# Side-chain replacements in a minibinder against UPF0102 protein DXB15_03245

The target is UPF0102 protein DXB15_03245, from Eubacteriales.

Target sequence: MNTHELGTTQEQRVADWMQQRGFYIVEKNFRCKFGEIDLIAKKDGYLIFVEVKYRSNEQYGAPREAVDWRKRQRISNAAVFYLKRYGYSMEHPCRFDVAEVSQDSIYLMENAFDYCGSFR

Starting binder sequence: RSRSSSRRSFAAAFSEDAWEMLRGFLESMPDATDELAERAVEIAKERGLDAESTFDAAFEFDERGEPLEAFIEAIR

A model of the two together, with the target as the first chain:
């Protein structure tokens, strides 16, 4: 299984996990000219942009790794693009989550980072 | 006293640098140049558009693949 296929499988695991917990999965693998978003979900009036990260057993015990600055920027830009494409107001409640996936579990870090878009 | 649950609305962050962010978007449009993007921002301001309204209009042009010059003509 190549890296792309492995990432898609982990994204599906997260999507199923979230659906079981009352999230509605709106879109998977959203792409635009500014970046991409692994999953887009809704819950409790929020539009939630989710980055899926795999945490290997070799990283067990280490501090959780933050999404790097450039990745956060690309996700933020893609989120604005998504809002505009689907007619959401910029005032619509949104958040950015990170789903850490290990062999045995999924941990959803809600509000993992703030919007930091710039289109540059 | 406010609750801390202001859920990362894009509006607060977007409005801080709204015109700069719009300029960056305009520069991504077909056949854009820095000079054309700057001119588009100035025309939008002269016409009384705010940055979000201008973004919405420019976004529709970009979705159709239209060049920045076509957007400028539309708002001129």
């Amino acid at each position: 299984m190549n890296t792309h296929e492995l990432g898609t499988t982990q994204e599906q695991r997260v999507a199923d996990w979230m659906q079981q917990r009352g999230f509605y999965i709106v879109e998977k693998n959203f792409r635009c000219k500014f970046g991409e978003i692994d999953l887009i979900a809704k819950k409790d009036g929020y539009l939630i942009f989710v980055e899926v990260k795999y945490r290997s057993n070799e990283q067990y015990g280490a501090p959780r790794e933050a999404v790097d600055w450039r990745k956060r920027q690309r996700i933020s830009n893609a989120a604005v693009f998504y809002l505009k494409r689907y007619g959401y107001s910029m005032e619509h409640p949104c958040r950015f989550d990170v789903a850490e996936v290990s062999q045995d579990s999924i941990y959803l870090m809600e509000n993992a980072f703030d919007y930091c878009g710039s289109f540059r | 006293r406010s609750r801390s649950s202001s859920r990362r609305s894009f509006a607060a962050a977007f409005s801080e640098d709204a015109w700069e962010m719009l300029r960056g978007f305009l520069e991504s449009m077909p056949d854009a140049t820095d000079e054309l993007a700057e001119r588009a921002v100035e025309i939008a301001k002269e016409r009384g558009l705010d940055a979000e309204s201008t973004f919405d209009a420019a976004f529709e042009f970009d979705e159709r693949g239209e060049p920045l010059e076509a957007f400028i003509e539309a708002i001129r």

All structures and outcomes described here are computed predictions, not experimental measurements of binding.

## F55E

The starting binder is the first lead. Its F55, in helix 4, rests against target V80, K84 and F119. Replacement with glutamate is predicted to be strongly deleterious, and no reliable bound arrangement emerges. Placing a charge in a largely nonpolar contact is the likely cause.

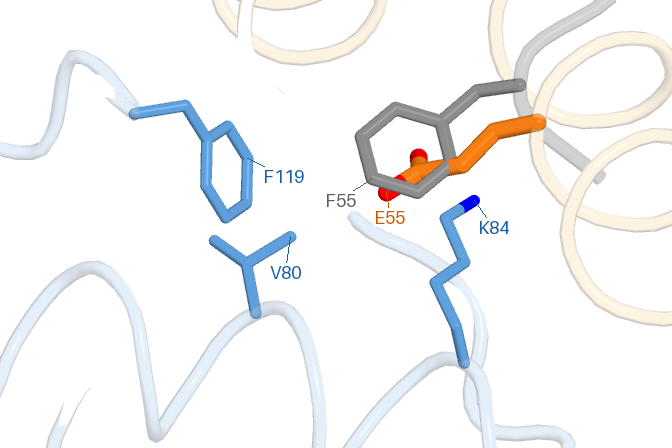
F55E overlaid on the earlier pose near target V80, K84 and F119, with the old side chain gray, the new one orange and target residues blue. The close-ups each come from a single predicted structure, whose polar contacts are dashed; the text follows the consensus of the predictions, so the two can differ.

## D56Q

Binder D56, also in helix 4, forms a salt bridge with target K84. Glutamine here is predicted to be neutral, so the lead stays. Q56 only grazes K84, and binder S28 loses its backbone hydrogen bond to target K33. The salt bridge appears dispensable.

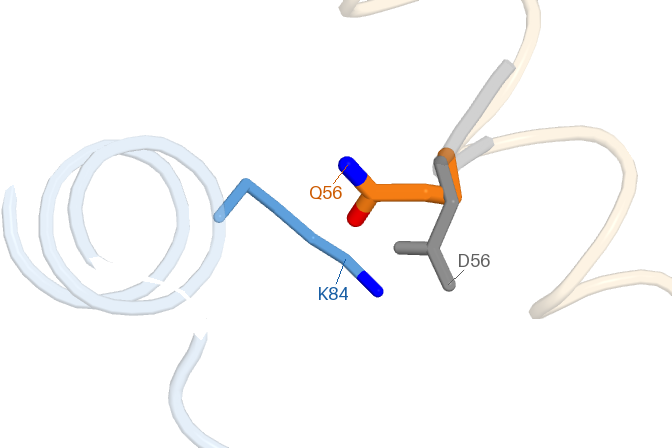
D56Q beside target K84.

## S9A

S9 lies in a binder loop and has no persistent contact with the target. Alanine is predicted to impair binding severely, leaving the binder's placement uncertain. Interface contacts do not explain this; the serine hydroxyl may help organize the start of helix 2.

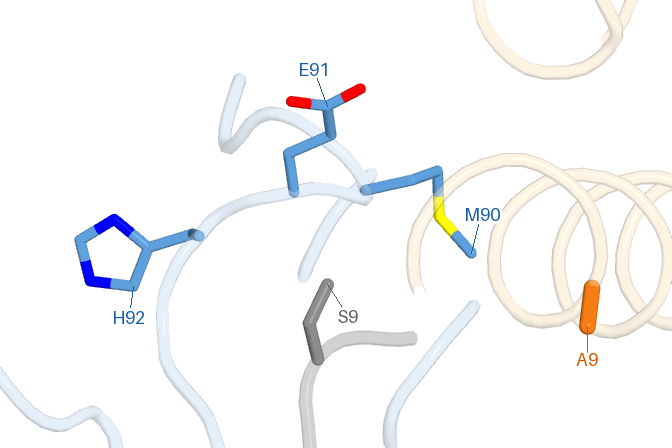
S9A overlaid on the earlier pose near target M90, E91 and H92.

## E52F

In binder helix 4, E52 pairs with target K84 and lies against M90. With phenylalanine, the modelled interface deteriorates. The salt bridge disappears and the ring only brushes M90, apparently offering too little packing to repay the lost charge pair.

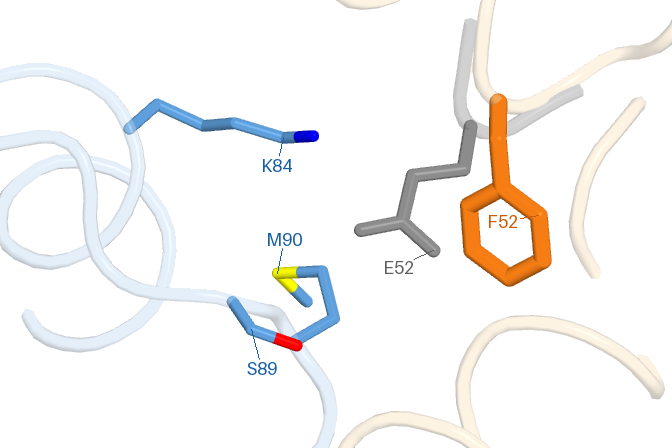
E52F with target K84, S89 and M90.

## S15R

S15, in binder helix 2, makes no consistent target contact. Arginine is predicted to be beneficial, and this design becomes the current lead. R15 forms a salt bridge with target E91, suggesting that its length and positive charge engage a partner serine cannot. Elsewhere, binder R7 gains a salt bridge with target D114, while binder F55 loses contact with target V80.

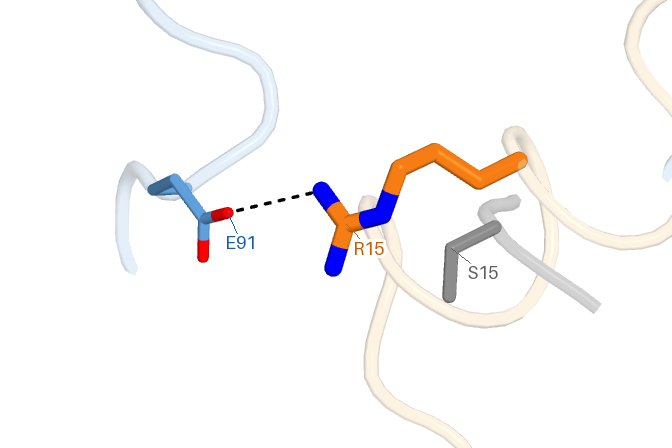
S15R beside target E91.

## F10L

In the current lead, F10 of helix 2 sits among target A79, V80, L83, M90, C94, F96 and Y115. Leucine is predicted to improve binding greatly and is carried forward with S15R.

L10 touches a smaller patch: V80, L83, M90 and Y115. Binder R8 gains a backbone hydrogen bond with target Y115, and binder R15 and M21 gain packing against target E91 and Y115, respectively, although some other packing is lost. The smaller hydrophobic side chain may let its neighbors settle more favorably, so touching more residues need not mean a better fit.

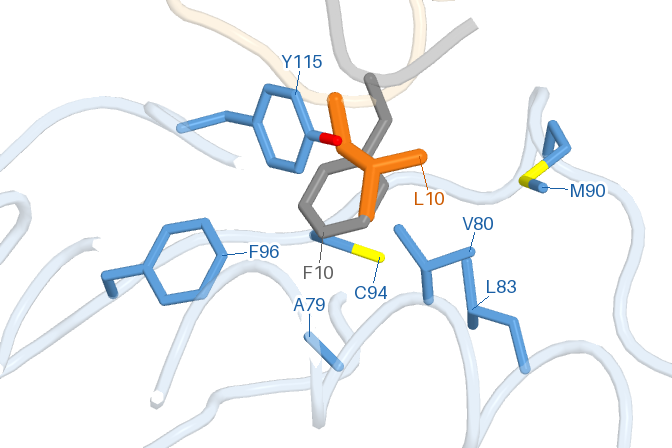
F10L among target residues including V80, L83, M90 and Y115.

## R8Y

R8, in binder helix 1, lies against target D114 in a salt bridge and shares a backbone hydrogen bond with Y115. Tyrosine is predicted to be deleterious. Y8 instead bonds to the backbone of target C94, and nearby packing rearranges. Losing the charge pair probably lets this segment shift.

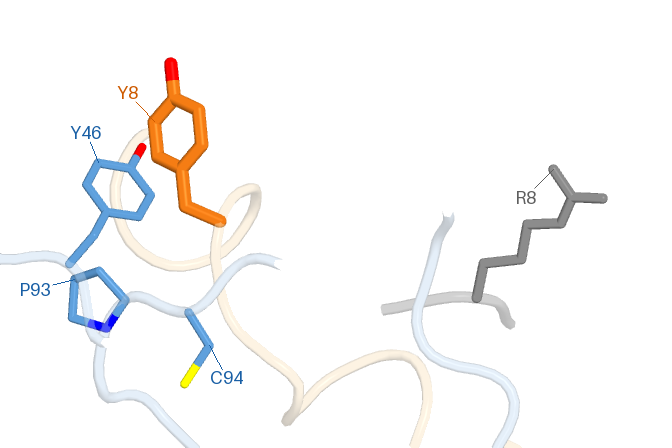
R8Y near target Y46, P93 and C94, with the old binder overlaid on the new pose.

## F59A

From binder helix 4, F59 contacts target F81, K84 and R85. The modelled interface deteriorates sharply with alanine. A59 reaches only K84, which suggests that the ring is needed to cover F81 and the nonpolar stems of the basic side chains.

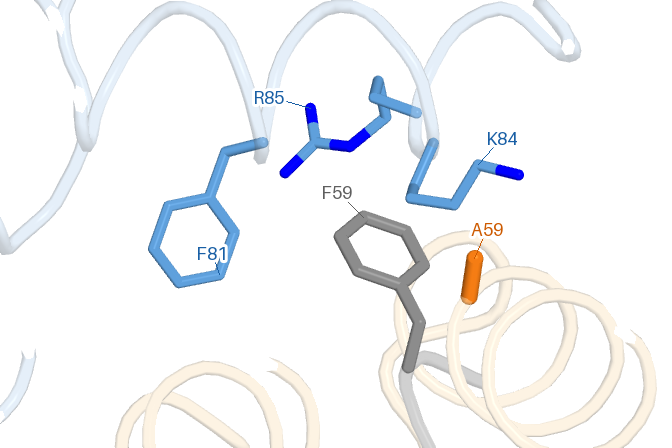
F59A with target F81, K84 and R85.

## E69R

E69, in binder helix 5, has no regular partner on the target. Reversing its charge with arginine is predicted to be neutral, and the replacement is not retained. R69 finds no lasting partner either, consistent with a position outside the interface.

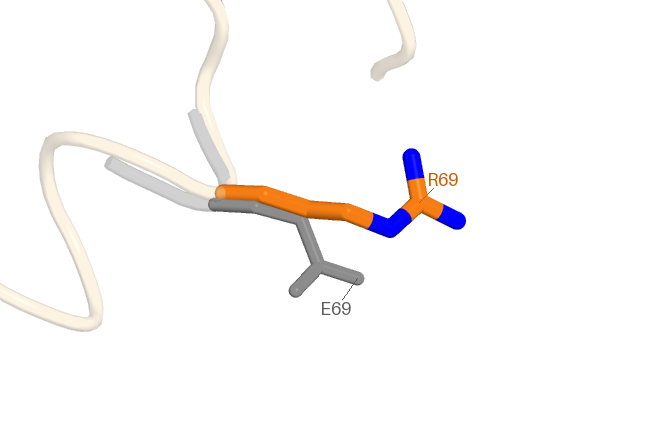
E69R, with no target residue near enough to be drawn.

## D56T

The current lead still has the salt bridge from its D56 to target K84. Threonine leaves predicted binding about the same and is not adopted. T56 hydrogen-bonds to K84. As with glutamine, the charge seems unnecessary, perhaps because binder E52 also pairs with that lysine.

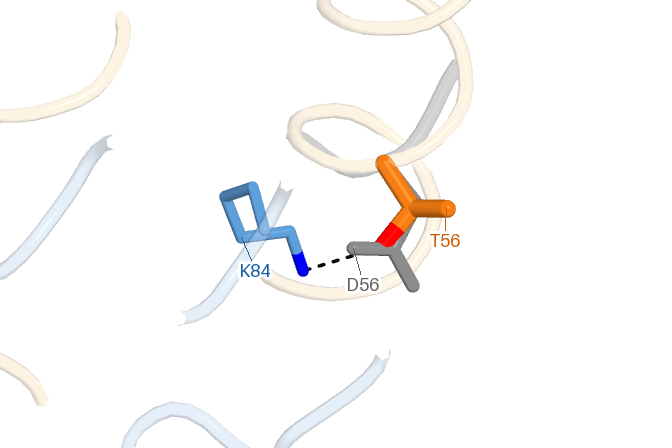
D56T beside target K84.

## F59L

This design puts leucine in place of binder F59, whose ring spans target F81, K84 and R85. The replacement is predicted to be strongly deleterious. L59 keeps F81 and K84 but misses R85, and the backbone bond from binder R8 to target Y115 is lost. Together with alanine, this suggests that the site needs the reach or flat face of a ring.

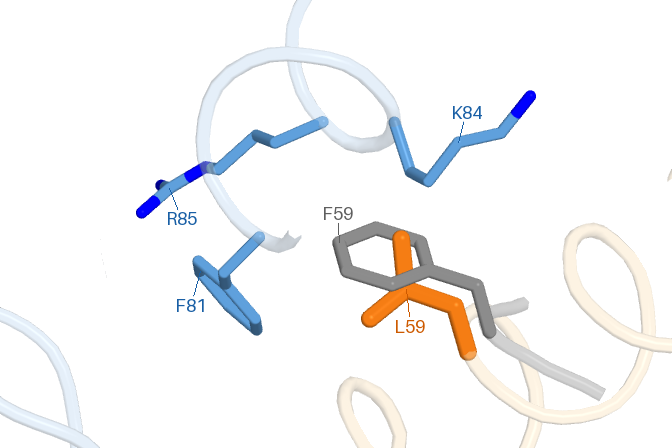
F59L with target F81, K84 and R85.

## R23P

R23, in binder helix 2, sits near target R120, another positive charge. Proline is predicted to impair binding. P23 hardly contacts R120, and several interactions shift, with binder R8 losing its backbone bond to target Y115. Proline lacks the backbone NH that a helix uses for hydrogen bonding, so distortion probably outweighs any relief of repulsion.

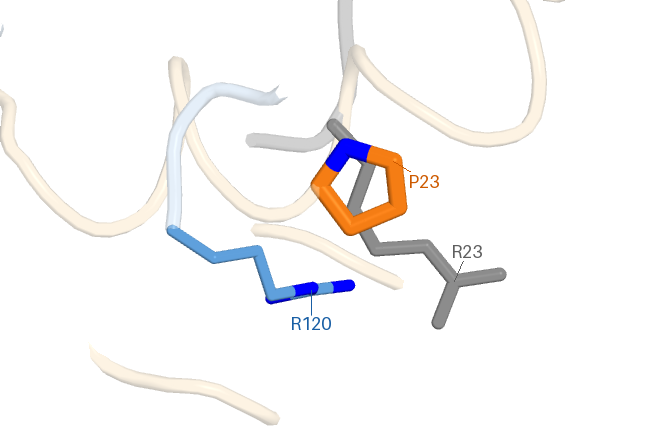
R23P near target R120, with the old binder overlaid on the new pose.

## E63Q

Binder E63, in helix 4, makes a salt bridge with target R85. With glutamine, similar in size but uncharged, the modelled interface deteriorates greatly. Q63 only skims target F81 and R85, and binder R8, R15 and M21 lose contacts. Unlike at position 56, the negative charge appears important here.

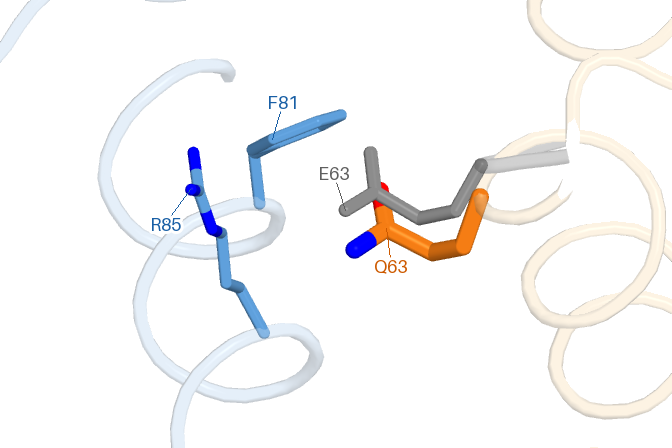
E63Q with target F81 and R85.

## A11V

A11, in binder helix 2, sets its methyl group against target E91. Valine is predicted to impair binding severely. V11 still touches E91, while binder F55 loses target M90, a small change that does not explain so large an effect. A branched side chain may crowd the site or suit the helix poorly.

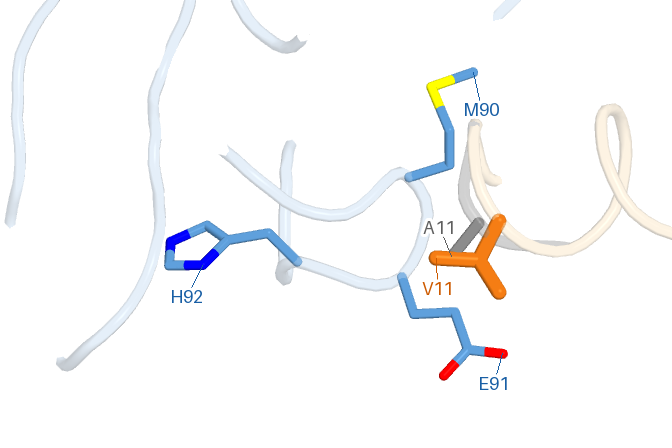
A11V near target M90, E91 and H92.

## F25V

F25, in binder helix 2, meets the rings of target F34 and F119. Replacement with valine is predicted to be highly deleterious. V25 touches F34 and F81 but not F119, and binder R8, L10 and R15 lose contacts. Shrinking this part of the aromatic cluster likely changes how the helix sits.

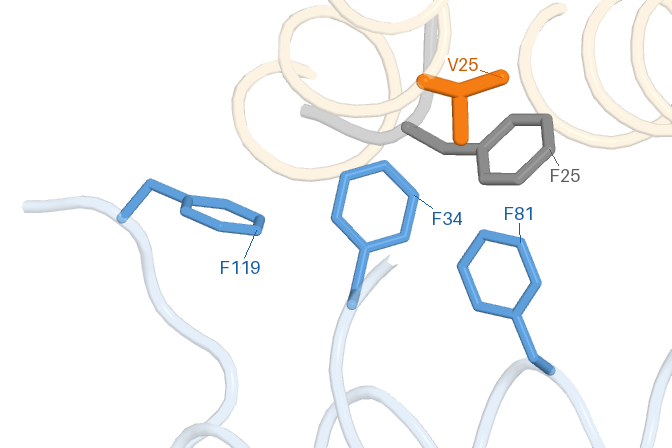
F25V among target F34, F81 and F119.

## G24I

Binder G24, in helix 2, makes only glancing contact with target F119. When it becomes isoleucine, the modelled interface deteriorates sharply. I24 packs against target F34, but binder R8, L10 and R15 lose the same contacts as in F25V. The added bulk may displace the helix.

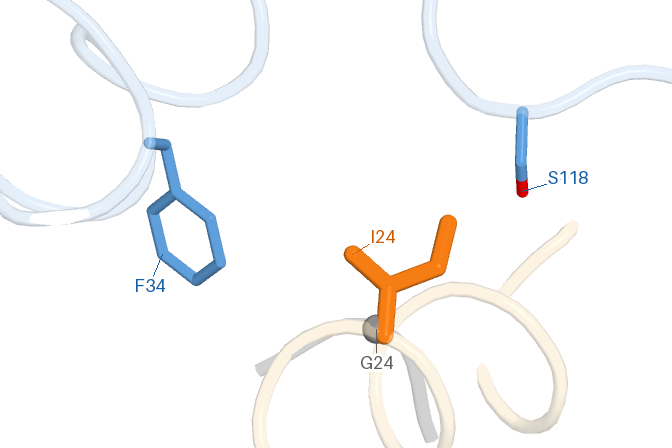
G24I near target F34 and S118, with the old binder overlaid on the new pose.

## F14W

F14, in binder helix 2, leans on target M90. Tryptophan is predicted to be neutral, so the current lead stands. W14 maintains that contact, suggesting room for a larger ring. Binder F55 loses its own contact with M90 at no evident net cost.

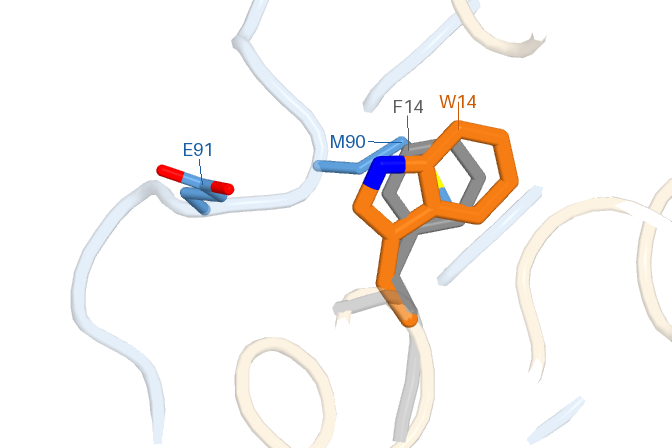
F14W beside target M90 and E91.

## A11W

Here tryptophan replaces binder A11, the small residue against target E91. A large loss of binding is predicted. W11 touches both M90 and E91, but binder L10 loses target V80 and M90, and binder R8 loses its backbone bond to target Y115. Taken with valine, this points to limited room at position 11.

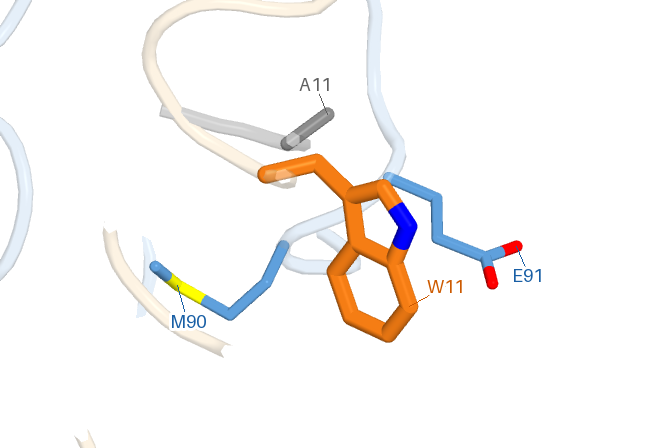
A11W beside target M90 and E91.

## E63P

Binder E63, the salt-bridge partner of target R85, becomes proline. This is predicted to be strongly deleterious. P63 has no sustained target contact. Proline may disturb helix 4, but glutamine also fares badly, so the missing charge is the simplest shared explanation.

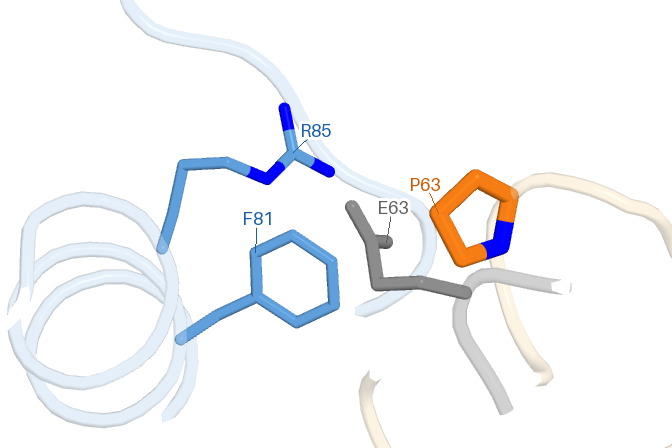
E63P near target F81 and R85.

## S15R with F10L

The best design of the series carries S15R and F10L. It is predicted to bind far better than the starting binder, and its interface is modelled with confidence.

Final binder sequence: RSRSSSRRSLAAAFREDAWEMLRGFLESMPDATDELAERAVEIAKERGLDAESTFDAAFEFDERGEPLEAFIEAIR

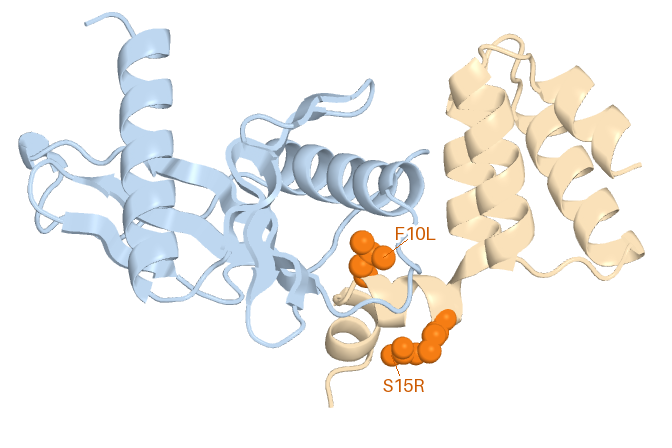
The whole final complex, with the target pale blue, the binder pale orange and the side chains introduced by F10L and S15R as orange spheres.

## What this target wants from a binder

The predictions favor an interface carried mainly by binder helices 2 and 4. At position 10, leucine is preferred to phenylalanine against target V80, L83, M90 and Y115. Phenylalanine is favored at 25, facing target F34 and F119, and at 59, facing F81, K84 and R85. It is also much preferred to glutamate at 55, beside target V80 and K84.

Around this packing, the predictions favor complementary charges: binder R8 and R15 opposite target D114 and E91, and binder E52 and E63 opposite target K84 and R85. Binder position 56 tolerates uncharged polar residues, 14 accepts a larger ring, and 69 accepts a charge reversal.

The same predictions argue against enlarging binder A11 or G24, shrinking the rings at 25 or 59, removing the charge at 63, or putting proline into the contact helices. They also favor keeping loop residue S9, which appears to matter even without a lasting contact with the target.